Researcher: The target is a YlbF family regulator, and the site is a mostly helical surface with both acidic and hydrophobic side chains. The binder is a nanobody, numbered sequentially rather than by an antibody scheme.

Target: MNTVVKLDKQIIMHKMQELCSLLLQDEGYKEMRDMIDQFAADEQATTQYEKFMEKHQALEEKERQNIELLASEIQVYEEEERALYDHPLIRRFIYAQREFSQLHQQISHYFTKSVELNRLPESNELGKKACGCGGSCSGSH

Starting nanobody: QLQLVESGGGLVQAGGSMRLSCAASRNTEFYSIGWHRQAPGKQRELVAKILLIGASYADSVKGRFTISRDNTKNTVYLQMNSLKVEDTAVYYCAAGLNSNRPAYWGQGTQVTVSS

Modelled complex:
Amino acid sequence: MNTVVKLDKQIIMHKMQELCSLLLQDEGYKEMRDMIDQFAADEQATTQYEKFMEKHQALEEKERQNIELLASEIQVYEEEERALYDHPLIRRFIYAQREFSQLHQQISHYFTKSVELNRLPESNELGKKACGCGGSCSGSH
Amino acid sequence: QLQLVESGGGLVQAGGSMRLSCAASRNTEFYSIGWHRQAPGKQRELVAKILLIGASYADSVKGRFTISRDNTKNTVYLQMNSLKVEDTAVYYCAAGLNSNRPAYWGQGTQVTVSS
């Protein structure tokens, strides 16, 4: 049994290149990319976000170990979380990061459902999240 | 905390090739990730870094080394070609959200280039 059936990936990957080209040219994409780049170039913003993420991780580890959190720990965490959204560069970074993650998830899900159904899904068959139905899922303000 | 683990180092003859890997404990899609090296008795120096919008290389490795990222594996690679004895060093993976400085470092992997 020496014959192997292979998928012709060349045409599929060419269409993926066209899709990515459309994304890279999108004005909304360029704006969100600029939000990420501005955040990444700013020393104070990235330091503040990195410190918060380290605290977040430490508290999650305590909860995983069933260690009770002090009321003061929770209060400081919540104050620092609010401060992130008060920072313009951090707020815009969080928004852009969520939008890219949602797009990637939507594309991945569409591919997966197409193979599962052995046909293109209808919009209601993608109903993993309300965002897939056209609503804004971000808490961006 | 983001954890970085380097692998792929070892002994190689001058003119040879080697590929280093840096595995991250979580998604690094928006991180600046790079390779630094430290030869015995010398300061740690930036070798290559992959930015949100491209890659940057030290002059001493330009054209010989290539950094690449596979976000599906949370891994960054350093392909090293035309290796020279002066490339002998401990190579460290480093990452951060700030594009100009790392916040997280790996333990390092030894690369030894013999003549």
């Amino acid at each position: 049994m020496n014959t192997v059936v292979k998928l012709d990936k060349q045409i599929i990957m060419h269409k993926m290149q066209e899709l990515c080209s459309l994304l890279l040219q999108d004005e909304g994409y360029k704006e969100m990319r600029d939000m990420i780049d501005q955040f990444a170039a700013d020393e104070q913003a990235t330091t503040q976000y990195e410190k918060f993420m380290e605290k977040h991780q430490a508290l999650e580890e305590k909860e995983r170990q069933n260690i009770e959190l002090l009321a003061s720990e929770i209060q400081v965490y919540e104050e620092e979380e609010r401060a992130l959204y008060d920072h313009p560069l951090i707020r815009r970074f969080i928004y852009a990061q969520r939008e890219f993650s949602q797009l990637h998830q939507q594309i991945s899900h569409y591919f997966t459902k197409s193979v599962e159904l052995n046909r293109l899904p209808e919009s209601n068959e993608l109903g993993k999240k309300a965002c897939g139905c056209g609503g804004s899922c971000s808490g961006s303000h | 905390q983001l954890q970085l683990v380097e692998s792929g180092g070892g002994l190689v003859q001058a003119g040879g090739s080697m590929r280093l890997s840096c595995a991250a404990s979580r998604n690094t899609e928006f991180y600046s990730i790079g390779w630094h090296r430290q030869a015995p008795g010398k300061q740690r120096e930036l070798v290559a870094k992959i930015l949100l919008i491209g890659a940057s290389y030290a002059d001493s490795v330009k054209g010989r080394f290539t950094i690449s990222r596979d976000n599906t594996k949370n891994t960054v690679y350093l392909q090293m070609n035309s290796l020279k004895v002066e490339d002998t060093a401990v190579y460290y993976c480093a990452a951060g959200l700030n594009s100009n400085r790392p916040a997280y470092w790996g333990q390092g992997t030894q690369v030894t280039v013999s003549s």

Modeller: However plausible, the structures and binding effects here are all predictions, not measurements. Each trial is compared with the parent sequence, the best design so far.

Researcher: Y104 in the binder's CDR3 brushes target E50 and E54. Would the Y104V variant be preferred over the start?

Modeller: No, the start is predicted to bind better. The variant has no reliable pose; valine may be too short to reach those glutamates.

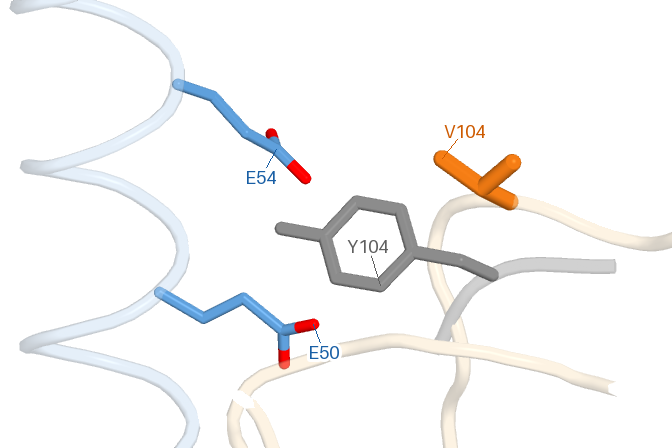
Y104V beside target E50 and E54, with the old side chain gray, the new one orange and target residues blue. Each close-up shows one of several predicted models, with close polar atoms joined by dashes; a bond that most other predictions lack is treated as absent in the text.

Researcher: R101 in CDR3 forms salt bridges with target E43 and E50 and hydrogen-bonds to T47. Would one expect R101L to bind less well?

Modeller: Yes, weaker binding is expected, and the placement is uncertain. Leucine probably lacks the charge that suits this acidic patch.

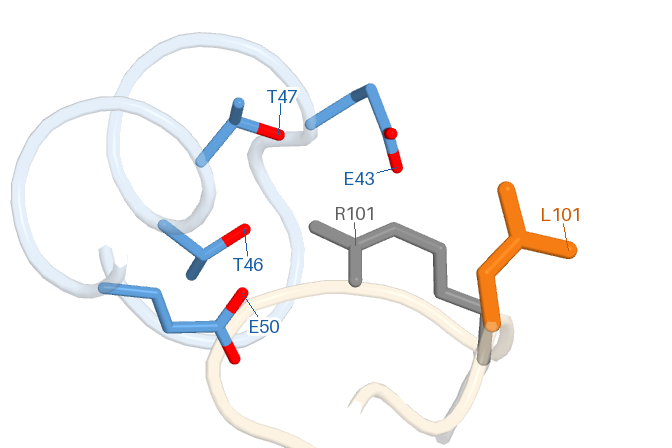
R101L overlaid on the parent's pose, near target E43, T46, T47 and E50.

Researcher: F30 in CDR1 rests against target I36, F93, Q97 and F100. Would F30W make the modelled complex more or less stable?

Modeller: More stable, by prediction, so F30W is carried forward. Here tryptophan packs only against target Q97, so the contacts don't explain the gain.

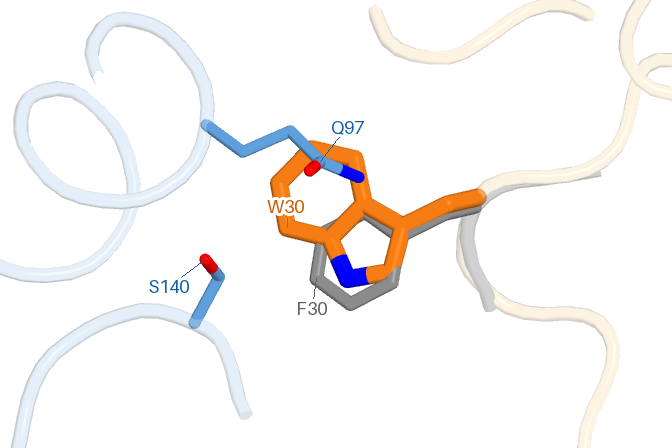
F30W near target Q97 and S140, with the old binder overlaid on the new pose.

Researcher: N98 in CDR3 sits against target T46 and hydrogen-bonds to it. Does N98T leave predicted binding intact?

Modeller: No, it greatly impairs predicted binding, and no convincing pose emerges. Threonine is also polar, but its branched shape probably cannot reproduce the amide's fit.

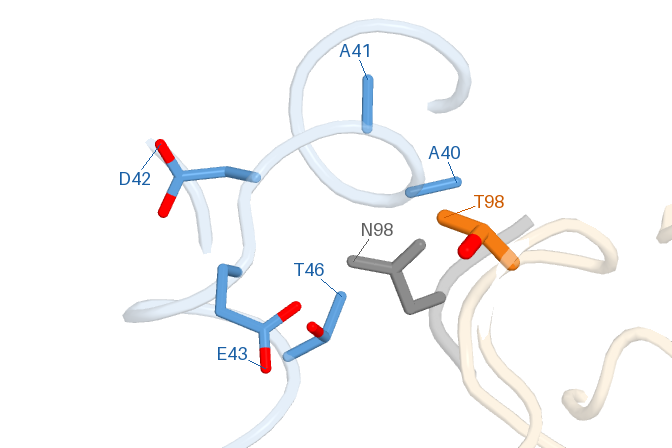
N98T overlaid on the parent's pose, near target A40, A41, D42, E43 and T46.

Researcher: A103 in CDR3 grazes target E50. Would A103S be preferred over the parent sequence?

Modeller: Yes, it is predicted to bind better, and the swap stays. The added hydroxyl hydrogen-bonds to target E50, likely making a marginal contact useful with little extra bulk.

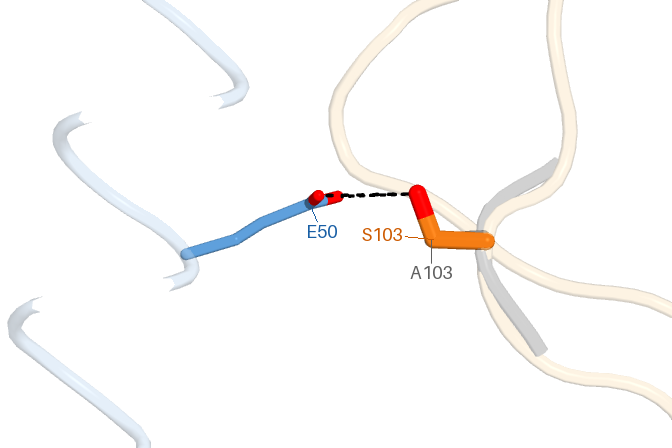
A103S beside target E50.

Researcher: In the current parent's model, binder W30 lies against target I36, F93, Q97 and F100. Should we anticipate weaker binding with W30H?

Modeller: Yes, weaker binding is anticipated. Histidine touches and hydrogen-bonds to target Q97 but loses the hydrophobic partners. That loss apparently outweighs both the bond and new packing between binder Q1 and target E54.

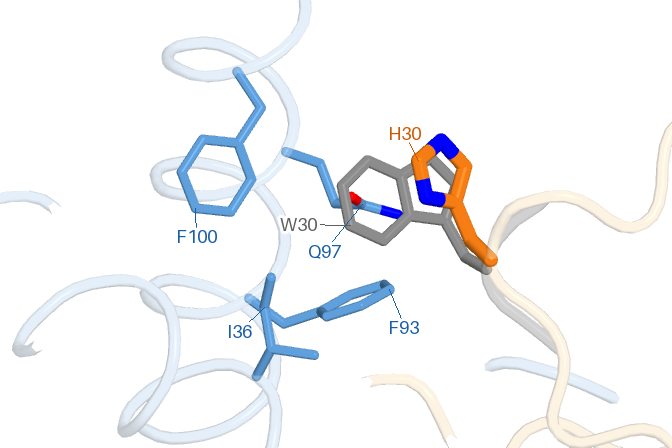
W30H among target I36, F93, Q97 and F100.

Researcher: L52 in CDR2 touches target I36, and S99 in CDR3 shares a backbone hydrogen bond with target A40. With L52W and S99K together, is the computed complex more or less stable?

Modeller: It is computed to be more stable, and both are kept. W52 reaches target F100 as well as I36. K99 retains the backbone bond, lies along target A40 and A41, and forms a salt bridge with D37. Broader packing and charge pairing may both help, but this trial cannot separate them.

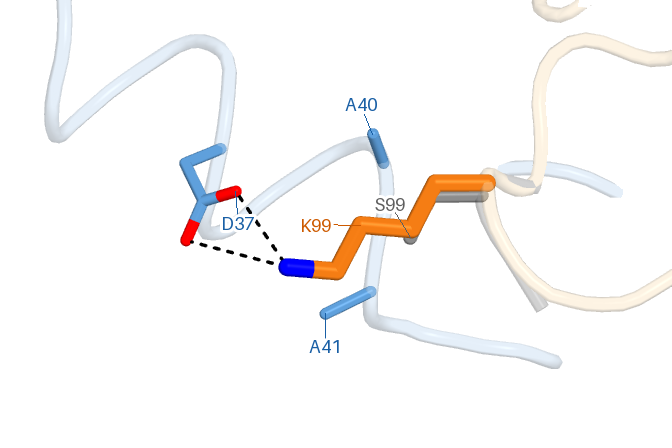
S99K beside target D37, A40 and A41.

Researcher: Binder S103 hydrogen-bonds to target E50. Does S103D preserve modelled binding?

Modeller: No, modelled binding is far weaker. Aspartate finds no lasting partner, and binder L97 loses its backbone bond to target E50, although binder R26 and Y31 now engage that glutamate. Repulsion between the two acids probably disturbs the loop.

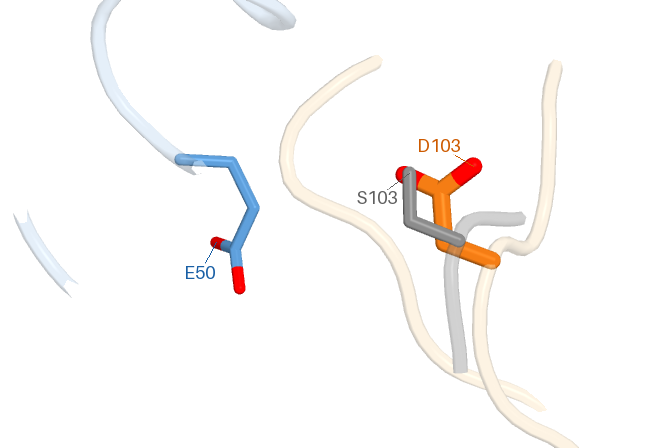
S103D beside target E50.

Researcher: L97 in CDR3 nestles among target F39, T46, Y49 and E50, while binder W30 covers the patch around target F93. Would W30Q with L97D be preferred?

Modeller: No, the parent sequence is predicted to bind far better. The variant has no dependable pose. Making both hydrophobic contacts polar, with an acid near target E50, is a plausible cause, though neither swap can be blamed alone.

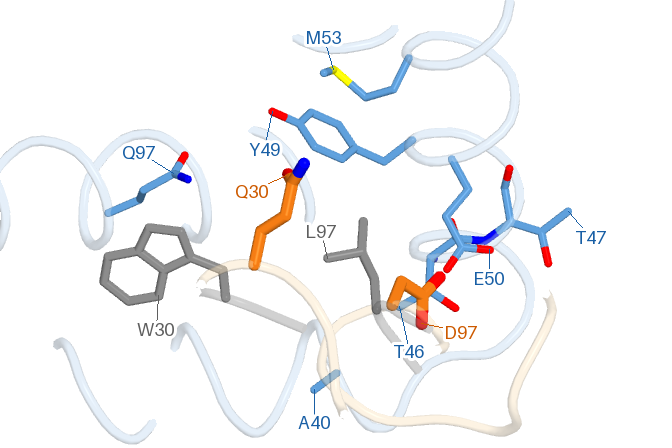
W30Q and L97D overlaid on the parent's pose, near target A40, T46, T47, Y49, E50, M53 and Q97.

Researcher: Binder K99 pairs with target D37 and contacts A40 and A41. Would one expect K99L to weaken binding?

Modeller: Yes, much weaker binding is expected, with no settled pose. Leucine cannot form the salt bridge, and its branched, greasy side chain may fit poorly where both serine and lysine are accommodated.

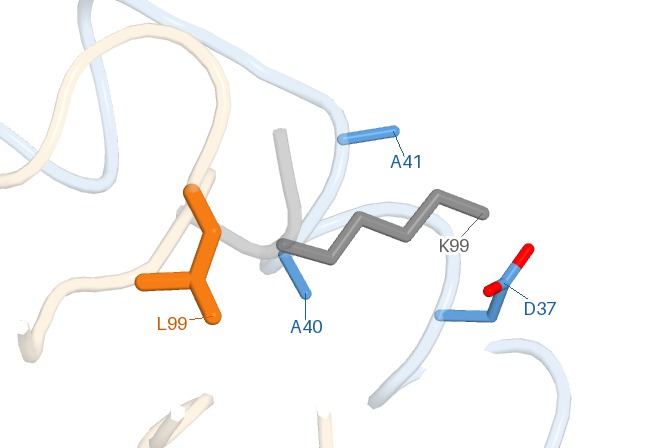
K99L overlaid on the parent's pose, near target D37, A40 and A41.

Researcher: Binder W30 and L97 occupy the patches around target F93 and Y49, respectively. Would W30N plus L97T raise or lower the complex's predicted stability?

Modeller: Predicted stability falls sharply. T97 keeps leucine's contacts and adds a hydrogen bond to target E50, but N30 only skims target Y49 and M53. Binder W52 gains target Q97, while binder K99 loses its salt bridge. Lost aromatic packing may contribute, but the swaps aren't separated.

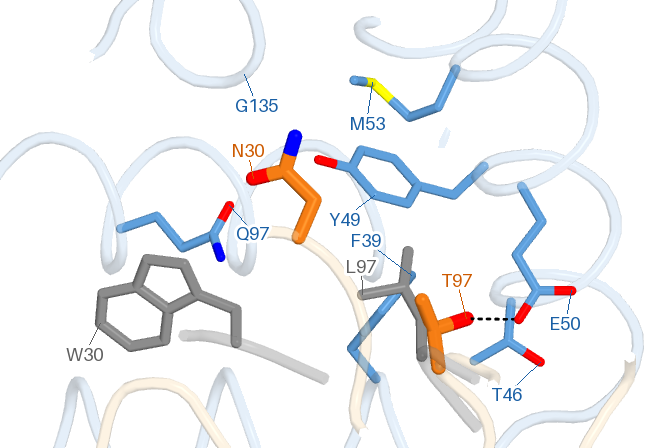
L97T and W30N with target F39, T46, Y49, E50, M53, Q97 and G135.

Researcher: Does W30D alone, replacing the ring against target I36, F93, Q97 and F100, leave computed binding intact?

Modeller: No, computed binding suffers badly. Aspartate only hydrogen-bonds to target Q97. Binder Y31 picks up target M53, but binder K99 loses its bridge to target D37. A short, charged side chain seems ill suited to this largely hydrophobic patch.

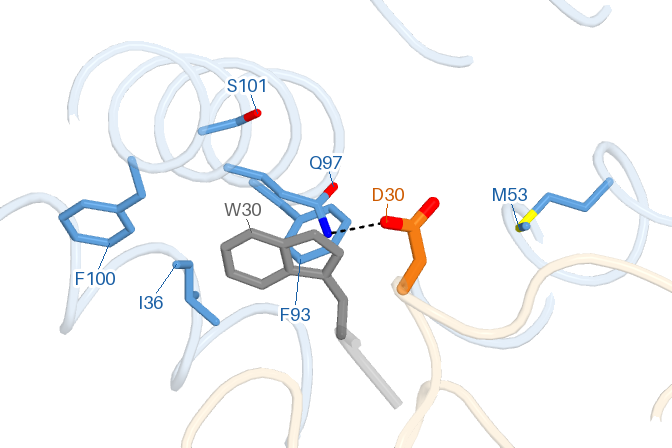
W30D among target I36, M53, F93, Q97, F100 and S101.

Researcher: Binder Y104 now touches and hydrogen-bonds to target E54, and binder W30 covers its usual patch. Would W30L with Y104R be favored?

Modeller: No, the parent sequence is predicted to bind much better. L30 keeps target F93 and Q97 but loses I36 and F100. Binder R104 and R101 gain salt bridges to target E54 and E50, respectively. Those may not repay the lost packing, though either swap could be harmful.

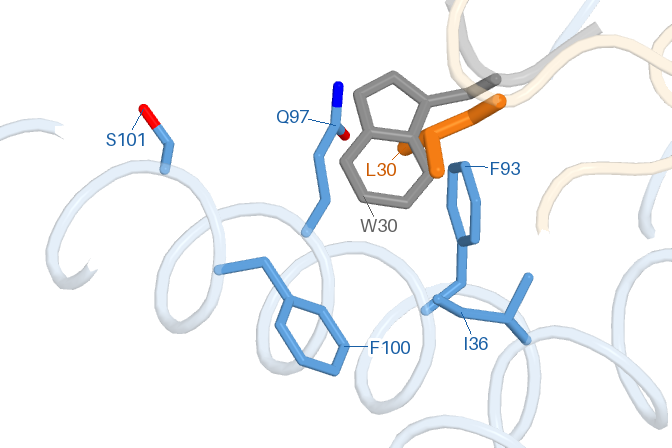
W30L among target I36, F93, Q97, F100 and S101.

Researcher: Binder N98 hydrogen-bonds to target E43 and T46 in this parent. Would one anticipate poorer binding from N98R?

Modeller: Yes, far poorer binding is anticipated, and the pose is unresolved. Despite the acids nearby, arginine may be too long. Since threonine also fares badly, asparagine's particular geometry seems to matter.

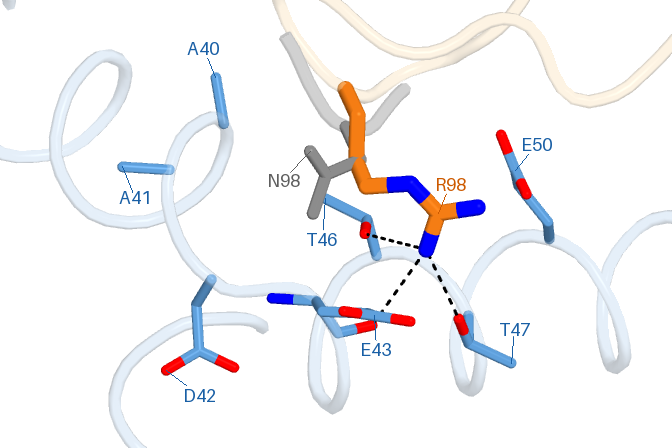
N98R near target A40, A41, D42, E43, T46, T47 and E50.

Researcher: I53 in CDR2 leans on target R33. If I53F goes in, is the modelled complex more or less stable?

Modeller: It is modelled as more stable, and I53F joins the parent sequence. Phenylalanine contacts target D37 as well as R33, probably because its flat ring covers more of the helix.

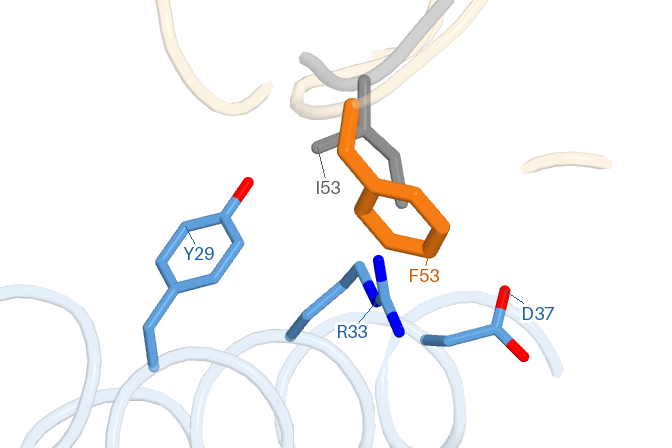
I53F beside target Y29, R33 and D37.

Researcher: Binder W52 now rests on target R33, I36 and F100. Does W52M leave predicted binding intact?

Modeller: Yes, predicted binding is essentially unchanged, and the parent keeps W52. Methionine only brushes target F100, and binder F53 loses its contact with target D37. The contacts don't explain the tie, which suggests that tryptophan is dispensable here.

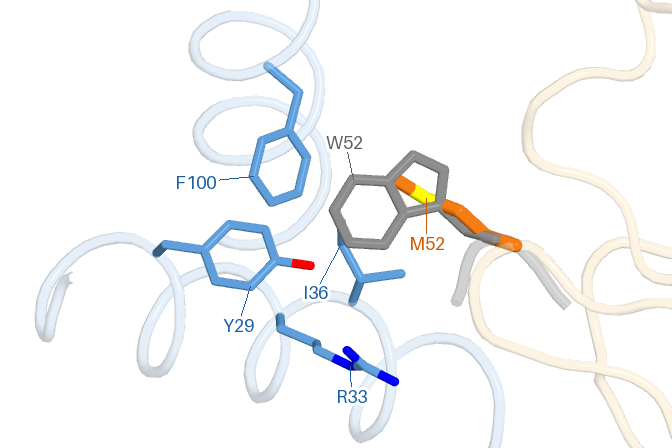
W52M near target Y29, R33, I36 and F100.

Researcher: Binder L97 fits against target F39, T46, Y49 and E50, with a backbone bond to E50. Would L97S be preferred?

Modeller: No, the parent sequence is predicted to bind far better. The variant cannot be placed with confidence; serine is probably too small and polar to fill leucine's space.

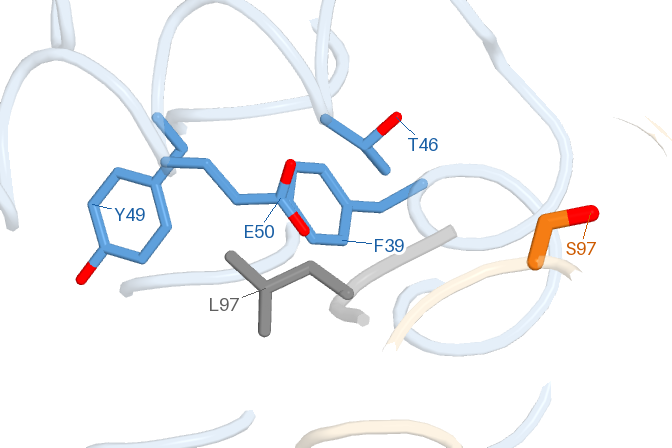
L97S overlaid on the parent's pose, near target F39, T46, Y49 and E50.

Researcher: Which design ranks highest overall?

Modeller: The one carrying F30W, L52W, I53F, S99K and A103S. Its interface is confidently modelled, and it is predicted to bind far better than the start.

Its sequence: QLQLVESGGGLVQAGGSMRLSCAASRNTEWYSIGWHRQAPGKQRELVAKILWFGASYADSVKGRFTISRDNTKNTVYLQMNSLKVEDTAVYYCAAGLNKNRPSYWGQGTQVTVSS

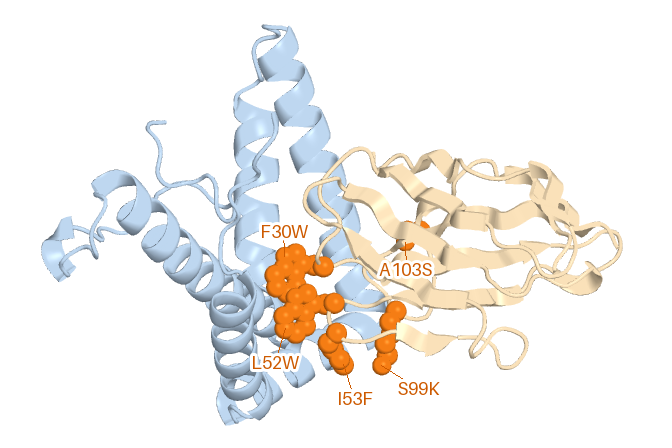
The whole final complex, with the target pale blue, the binder pale orange and side chains that differ from the start as orange spheres.

Researcher: What does this target want from a binder?

Modeller: The predictions favor a large aromatic at binder position 30, preferably tryptophan, against target I36, F93, Q97 and F100, and leucine at binder 97 against target F39 and Y49. In CDR2 they favor phenylalanine at 53, over target R33 and D37, while binder 52 accepts tryptophan or methionine.

Along the acidic surface, they favor well-fitted polar and positive groups from CDR3: N98 for target E43 and T46, K99 for target D37, R101 for target E43 and T47, S103 for target E50, and Y104 for target E54. They argue against smaller polar residues at binder 30, serine at 97, threonine or arginine at 98, leucine at 99 or 101, aspartate at 103 and valine at 104.